# Design review: a minibinder against a Bacteroidota TIR domain

The target was a TIR domain-containing protein from Bacteroidota.

Target sequence: MGKDLHYSIRPFIENALKHHHVVKEVKSIQIDNFYAYEVIRNGMDSVIVVLSDDYFFGENAIQKKPEILKDGGFFLKARPEGGGIEKSIPAEKLGIGRIGKLLGALNRNDFWNYEPPKKD

Starting binder: SDYYEYIYDYMFEAVFLIDPTPEEAMKIVIYIDEDGKISAELTVGNKARIIIDGNHVKVILNGKEKEFEADSFDEMGQKMKKTLKELENQ

This is the structural model for those sequences.
């Protein structure tokens, strides 16, 4: 299930992460049901980013997040299509959203508190 | 600033709509100047190119092109998707 992402998705995400100015290194992590990355940052804690392949990124998907995220991390809606929840859960140190929100959040050590600017 | 985030989301959606083959090289360049003006380009092999210059956007797909202007990031995203679908249907 989680490893059936469209082949363009991971290269796009990896390119975006590797070119982010605070990112020192991106290490691929393979978990049975998910692709994930350890994102090592300059001057800040590393962030575990896990890719969800759900078409609708809803409460059910969030409940099924892998154990590696139990102490915090970013649960990324990796499919550009569909919809779902993009509200982070600060009590769990859990960032939730699409690629754009992830990139903005990475500028903060407390990435789970980041909210993107409103569209005008 | 955080405005490059929306450009990444829109280019990510664009790549999905363009539906490149595995052999089609993808290149993304985004630059935001001191005044906040966006200059960005997505290239997907010889199949597609999206060029953003401030609020002006050119979309090229399968040798056909259209241009538009957008007054907000939300409008830019909506028009980019609409334009890609229009070009695909020509």
């Amino acid at each position: 299930m989680g490893k059936d992402l469209h082949y363009s998705i991971r290269p796009f995400i990896e390119n975006a992460l590797k070119h982010h100015h605070v990112v020192k290194e991106v290490k691929s992590i393979q978990i049975d049901n998910f692709y994930a990355y350890e994102v090592i940052r300059n001057g800040m804690d590393s962030v575990i980013v896990v890719l969800s392949d759900d078409y609708f990124f809803g409460e059910n998907a969030i409940q099924k997040k892998p154990e590696i995220l139990k102490d915090g991390g970013f649960f990324l809606k990796a499919r550009p299509e569909g919809g779902g929840i993009e509200k982070s859960i600060p009590a769990e140190k859990l960032g939730i959203g699409r690629i754009g929100k992830l990139l903005g959040a990475l500028n903060r050590n407390d990435f789970w508190n980041y909210e993107p600017p409103k569209k005008d | 600033s955080d405005y490059y985030e929306y450009i990444y989301d829109y280019m990510f959606e664009a790549v999905f709509l363009i539906d490149p083959t595995p052999e089609e090289a993808m290149k993304i360049v985004i630059y935001i100047d001191e005044d906040g003006k966006i200059s960005a380009e997505l290239t997907v092999g010889n199949k597609a190119r999206i060029i953003i210059d401030g609020n002006h956007v050119k979309v090229i797909l399968n040798g056909k092109e259209k241009e538009f202007e957008a007054d907000s990031f939300d409008e830019m995203g909506q028009k980019m998707k609409k334009t890609l679908k229009e070009l695909e249907n020509q």

Every structure and effect on binding described here was computationally predicted rather than measured.

## The first helix and its neighbours

Trial 1 made K27L in the binder's first strand, where Lys27 had no lasting target contact. The substitution left predicted potency about the same and was not kept. Leu27 did not engage the target either, which probably explains the indifference.

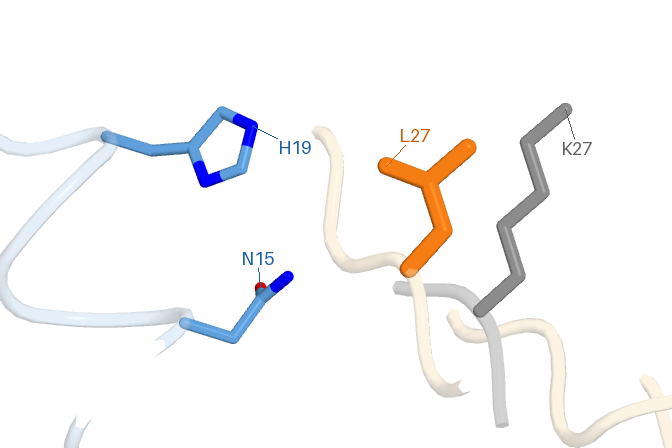
K27L with target Asn15 and His19, showing the old side chain in gray, the new in orange and target residues in blue. These views use one predicted model apiece and draw its polar contacts as dashes; the text follows the consensus of the predictions, so the two can differ.

Trial 2 tested Y4L+P20L. Binder Tyr4 had hydrogen-bonded to the backbone of target Leu103, and the backbone of loop residue Pro20 to target Tyr7. Against the incumbent, still the starting design, predicted binding was worse. The variant could not be placed reliably, leaving the cause unresolved.

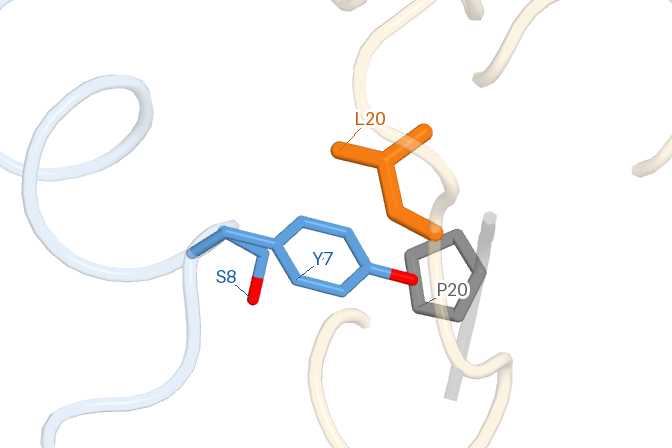
P20L with target Tyr7 and Ser8.

Trial 3 made F16P in the first helix, where Phe16 had rested against target Pro80 and Glu81. Predicted binding went up, and the substitution was kept. Pro16 retained only the Pro80 contact. A compact ring may have fitted better here, near the end of the helix.

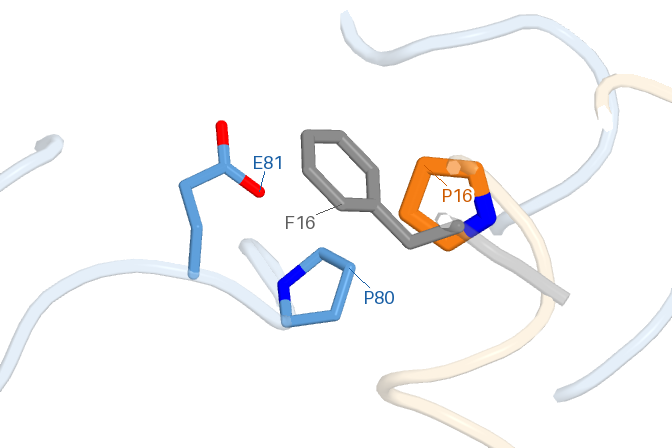
F16P with target Pro80 and Glu81.

Trial 4 tested E5I+P20K. Binder Glu5 had touched target Gly100 and hydrogen-bonded to Tyr114 and the Gly104 backbone; binder Pro20 had contacted target His6, Tyr7 and Ser8. The pair was flagged for a large predicted affinity loss. No dependable pose emerged. Isoleucine cannot make glutamate's side-chain hydrogen bonds, and lysine may have loosened the loop.

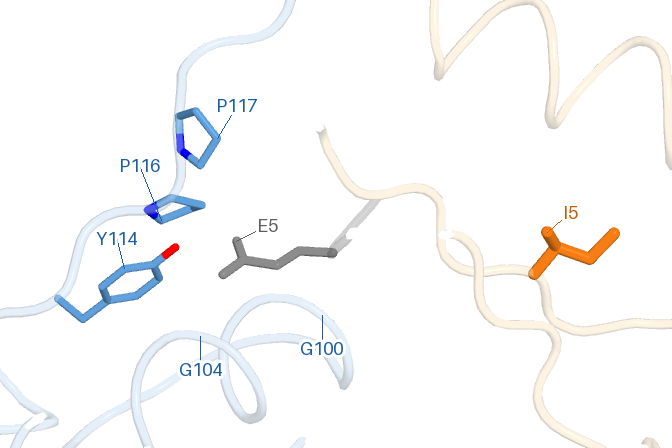
E5I laid onto the earlier design's pose, with target Gly100, Gly104 and Tyr114.

## The target's hydrophobic patch and tail

Trial 5 tested M11F+D74S. Binder Met11 had lain against target Phe12, while Asp74, in the second helix, had formed a salt bridge with target Lys119. The pair rendered the binder more potent in the prediction and was kept. Phe11 stayed on target Phe12, and Ser74 and the binder's Phe73 backbone hydrogen-bonded to target Asp120, although Glu5 lost its bond to target Gly104. Aromatic packing, the new hold on the tail, or both could explain the gain.

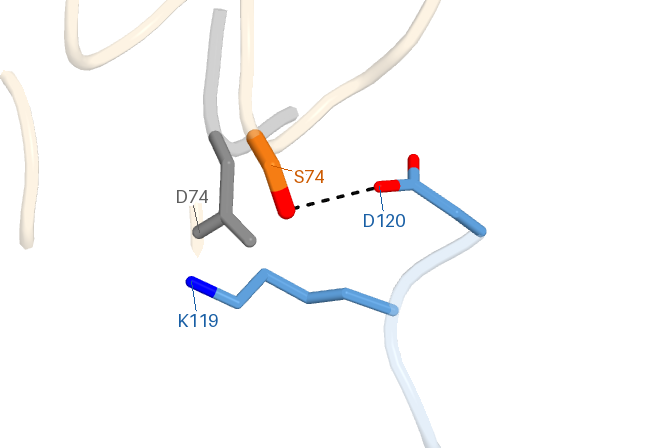
D74S with target Lys119 and Asp120.

Trial 6 tested F12L+I28P. The binder's Phe12 had touched target Ile9, Phe12, Ile13, Ala78, Pro80 and Ile99; its Ile28 had touched target Phe12. Modelled binding was better than the incumbent's, and both substitutions were carried forward. Leu12 gave up Ala78 and Pro80 but held the rest, and Pro28 still met target Phe12. Leucine apparently sufficed for this patch, but the contacts did not explain the gain.

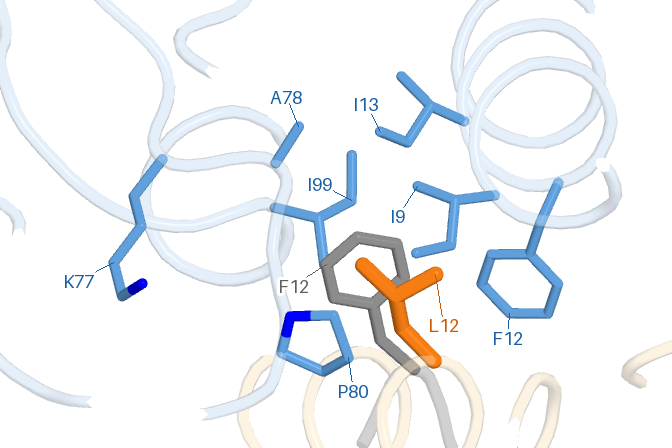
Binder F12L with target Ile9, Phe12, Ile13, Ala78, Pro80 and Ile99.

Trial 7 tested Y4W+D9P. Binder Tyr4 by then had no persistent contact, whereas Asp9 lay against target Arg98 and hydrogen-bonded to the Gly100 backbone. Predicted binding went down sharply. The variant's placement was uncertain. A mid-helix proline would remove that bond and probably distort the helix, though the bulky tryptophan may also have contributed.

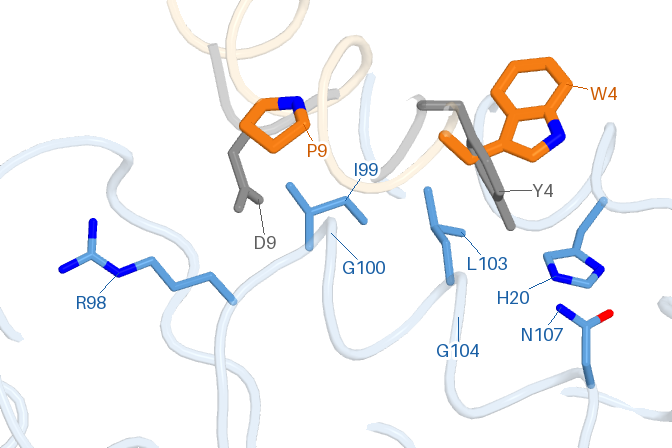
Y4W+D9P with target Arg98, Gly100, Leu103 and Gly104.

Trial 8 tested D2V+Y8A. Binder Asp2 had touched target Pro117, and Tyr8 had covered target Phe12, Ala16 and Leu103. The prediction flagged a large affinity loss. Val2 still reached Pro117, but Ala8 only grazed the patch, and binder Tyr6, Leu12 and Pro16 also lost contacts. Removing a large ring from a hydrophobic surface was the likelier cause.

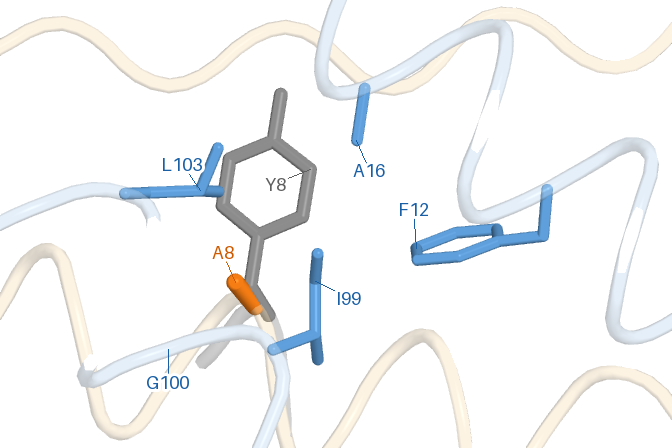
Y8A with target Phe12, Ala16 and Leu103.

## Around target Arg98 and Phe12

Trial 9 tested Y8D+E13H. Binder Tyr8 had occupied that same patch, while Glu13 had touched target Pro80 and formed a salt bridge with Arg98. The pair left the binder far less potent in the prediction. There was no trustworthy pose, but a charge on the hydrophobic patch and a missing salt bridge were both plausible costs.

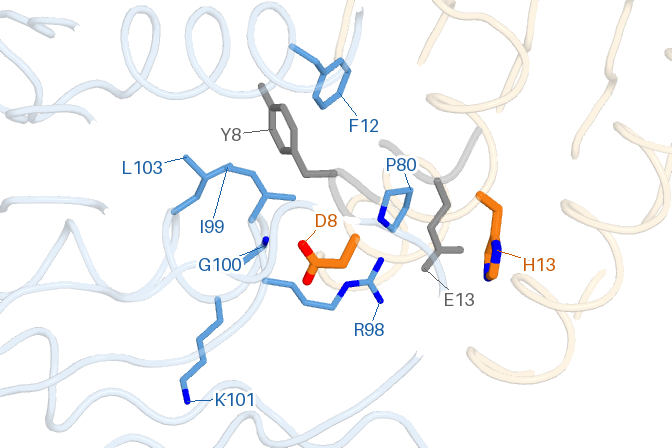
Y8D+E13H laid onto the earlier design's pose, with target Phe12, Pro80, Arg98 and Leu103.

Trial 10 tested E13V+V15Q, replacing the partner of target Arg98 and a valine that had touched target Ser8 and Phe12. Relative to the incumbent, computed binding was far worse. Val13 kept only Pro80, and Gln15 only Phe12. Binder Asp19 gained a hydrogen bond to target Tyr7, but Leu12, Met26 and Pro28 of the binder lost packing. Both the broken salt bridge and a polar group beside the patch may have hurt.

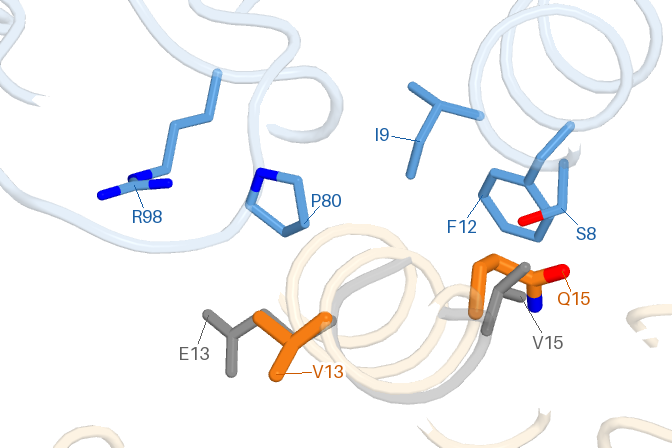
E13V+V15Q with target Ser8, Phe12, Pro80 and Arg98.

## The target's C-terminal stretch

Trial 11 tested E5Q+P28V. Binder Glu5 had touched target Gly100 and Gly104 and hydrogen-bonded to Tyr114; Pro28 had touched target Phe12. Predicted binding stayed about level, and the incumbent remained. Gln5 preserved the Tyr114 bond and Val28 the Phe12 contact, amid gains and losses elsewhere. Hydrogen bonding may therefore matter more than charge at position 5, consistent with the earlier isoleucine variant.

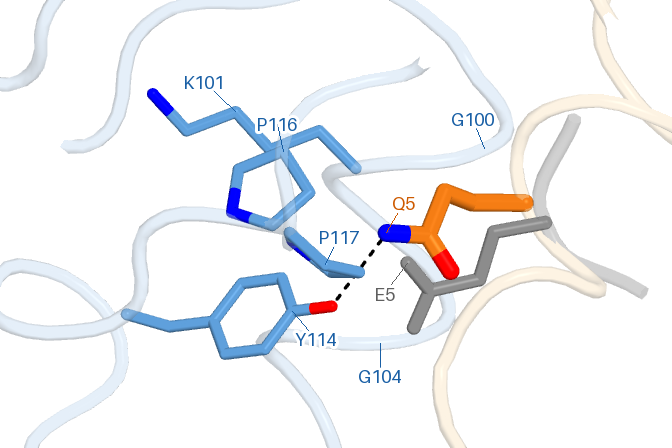
E5Q with target Gly100, Gly104, Tyr114 and Pro116.

Trial 12 tested D2S+F73I. Binder Asp2 had leaned on target Pro117, and Phe73 on target Lys119. The pair was flagged as a predicted affinity gain and was kept. Both contacts survived, and the Ile73 backbone made a hydrogen bond to target Asp120 that the incumbent lacked, while binder Tyr6 stopped packing against Pro117. The tail may have settled better, but neither substitution was tested alone.

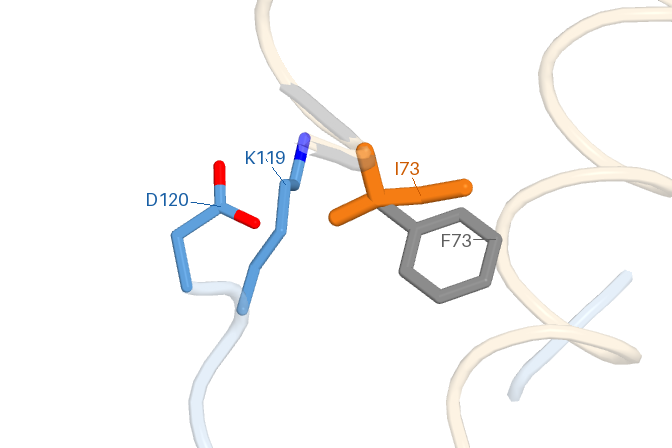
F73I with target Lys119 and Asp120.

## The binder's loop and strands

Trial 13 tested D19E+K27L. Binder Asp19 had hydrogen-bonded to target His6, and Lys27 still had no regular partner. The pair made the binder less potent in the prediction. Glu19 merely brushed target His6 and Tyr7, and binder Pro16, Pro22 and Met26 lost contacts. Since K27L alone had been neutral in the starting design, the longer acid at position 19 was the likelier cause.

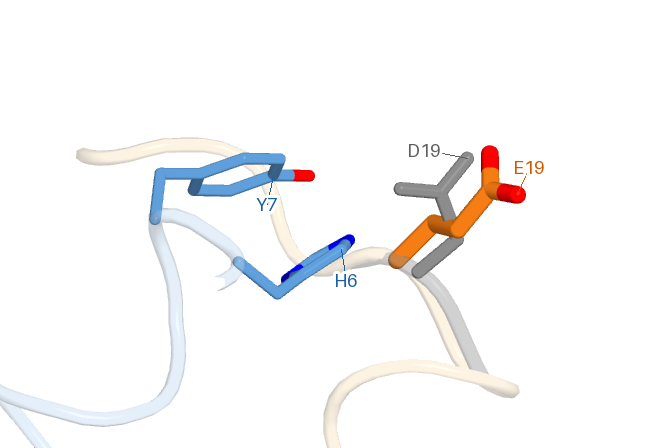
D19E with target His6 and Tyr7.

Trial 14 tested M26I+I32P in the first strand. Binder Met26 had spanned target Ser8, Pro11 and Phe12; Ile32 had made no sustained contact. Predicted binding was worse than the incumbent's. Ile26 reached only Ser8, and contacts shifted along the target's tail. Methionine's reach may have been missed, or proline may have disturbed the strand.

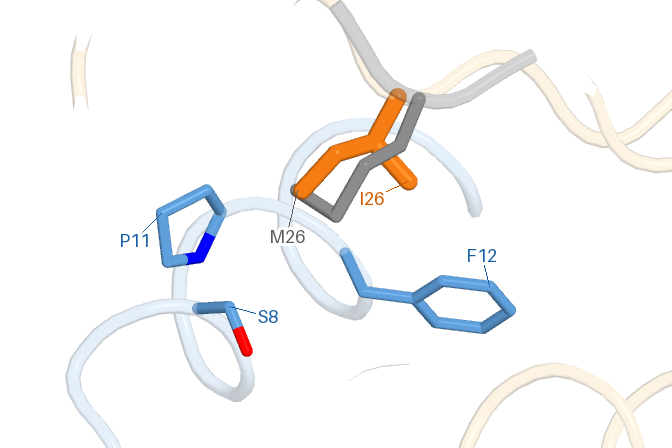
M26I with target Ser8, Pro11 and Phe12.

Trial 15 tested A25E+A40M, in a binder loop and the second strand, where neither alanine had consistently touched the target. Expected binding fell steeply. Neither new residue engaged the target, yet binder Tyr6, Pro16 and Met26 lost contacts. Direct contacts offered no explanation; the larger side chains may have disturbed the binder's own fold.

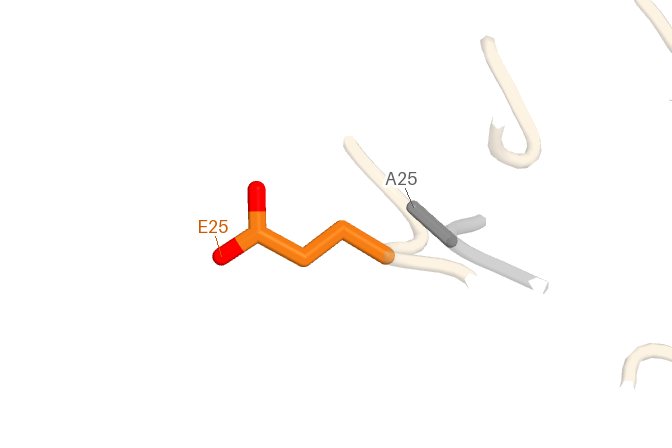
A25E, with no target residue near enough to draw.

## Around target Pro80, Arg98 and Asp120

Trial 16 tested E13K+P16D. Binder Glu13 had paired with target Arg98, and Pro16 by then nestled against target His6, Ile9 and Pro80. The prediction flagged a large drop in affinity. Both new residues touched Pro80, but Lys13 sat near target Arg98 and Asp16 near target Glu81, suggesting like-charge repulsion at both sites.

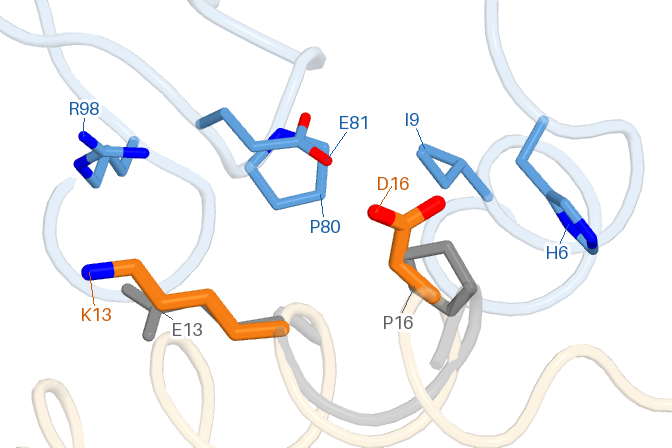
E13K+P16D with target Pro80, Glu81 and Arg98.

Trial 17 tested E13N+S72V. Binder Glu13 had contacted target Pro80 and Arg98, while Ser72 had only skimmed target Asp120. The pair rendered the binder far less potent as modelled. Asn13 kept Pro80 but lost Arg98, Val72 found no stable partner, and binder Tyr6 lost its bond to the target Lys119 backbone. The missing salt bridge was again the likeliest reason.

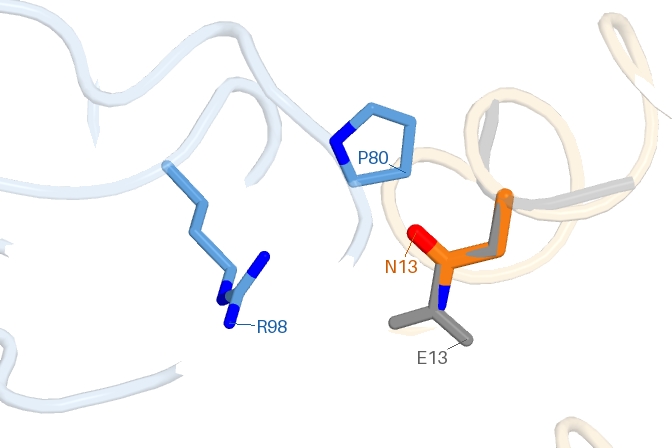
E13N with target Pro80 and Arg98.

## The whole interface

The best design came from trial 12 and carried D2S+M11F+F12L+F16P+I28P+F73I+D74S. Its predicted binding was far better than the starting design's, and its interface was modelled with confidence.

Final binder: SSYYEYIYDYFLEAVPLIDPTPEEAMKPVIYIDEDGKISAELTVGNKARIIIDGNHVKVILNGKEKEFEADSISEMGQKMKKTLKELENQ

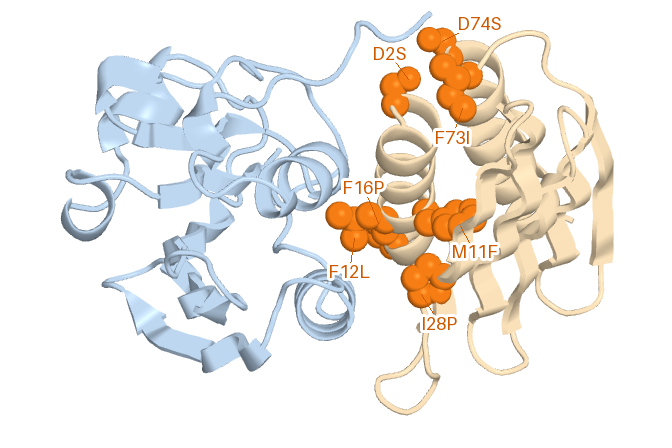
The final complex, with the target in pale blue, the binder in pale orange and side chains that differ from the start as orange spheres.

The predictions favored a hydrophobic binder face around target Phe12: an aromatic ring at position 8, supported by Phe11, Leu12 and Val15, with a long Met26 and a compact nonpolar residue at 28. Beside it, they favored proline at 16 and glutamate at 13, opposite target Arg98. Every variant lacking Glu13 fared far worse, although each carried another substitution.

At the edges, the favored binder offered hydrogen bonds from glutamate or glutamine at 5 to target Tyr114, from Asp9 to target Gly100, from Asp19 to target His6 and from the Pro20 backbone to target Tyr7. Its Ser2, Tyr6, Ile73 and Ser74 held the target's tail. On evidence from paired substitutions, the predictions argued against a small or charged residue at 8, proline at 9 or 32, like charges facing target Arg98 or Glu81, lengthening Asp19, replacing Pro20, and enlarging the alanines at 25 and 40 together.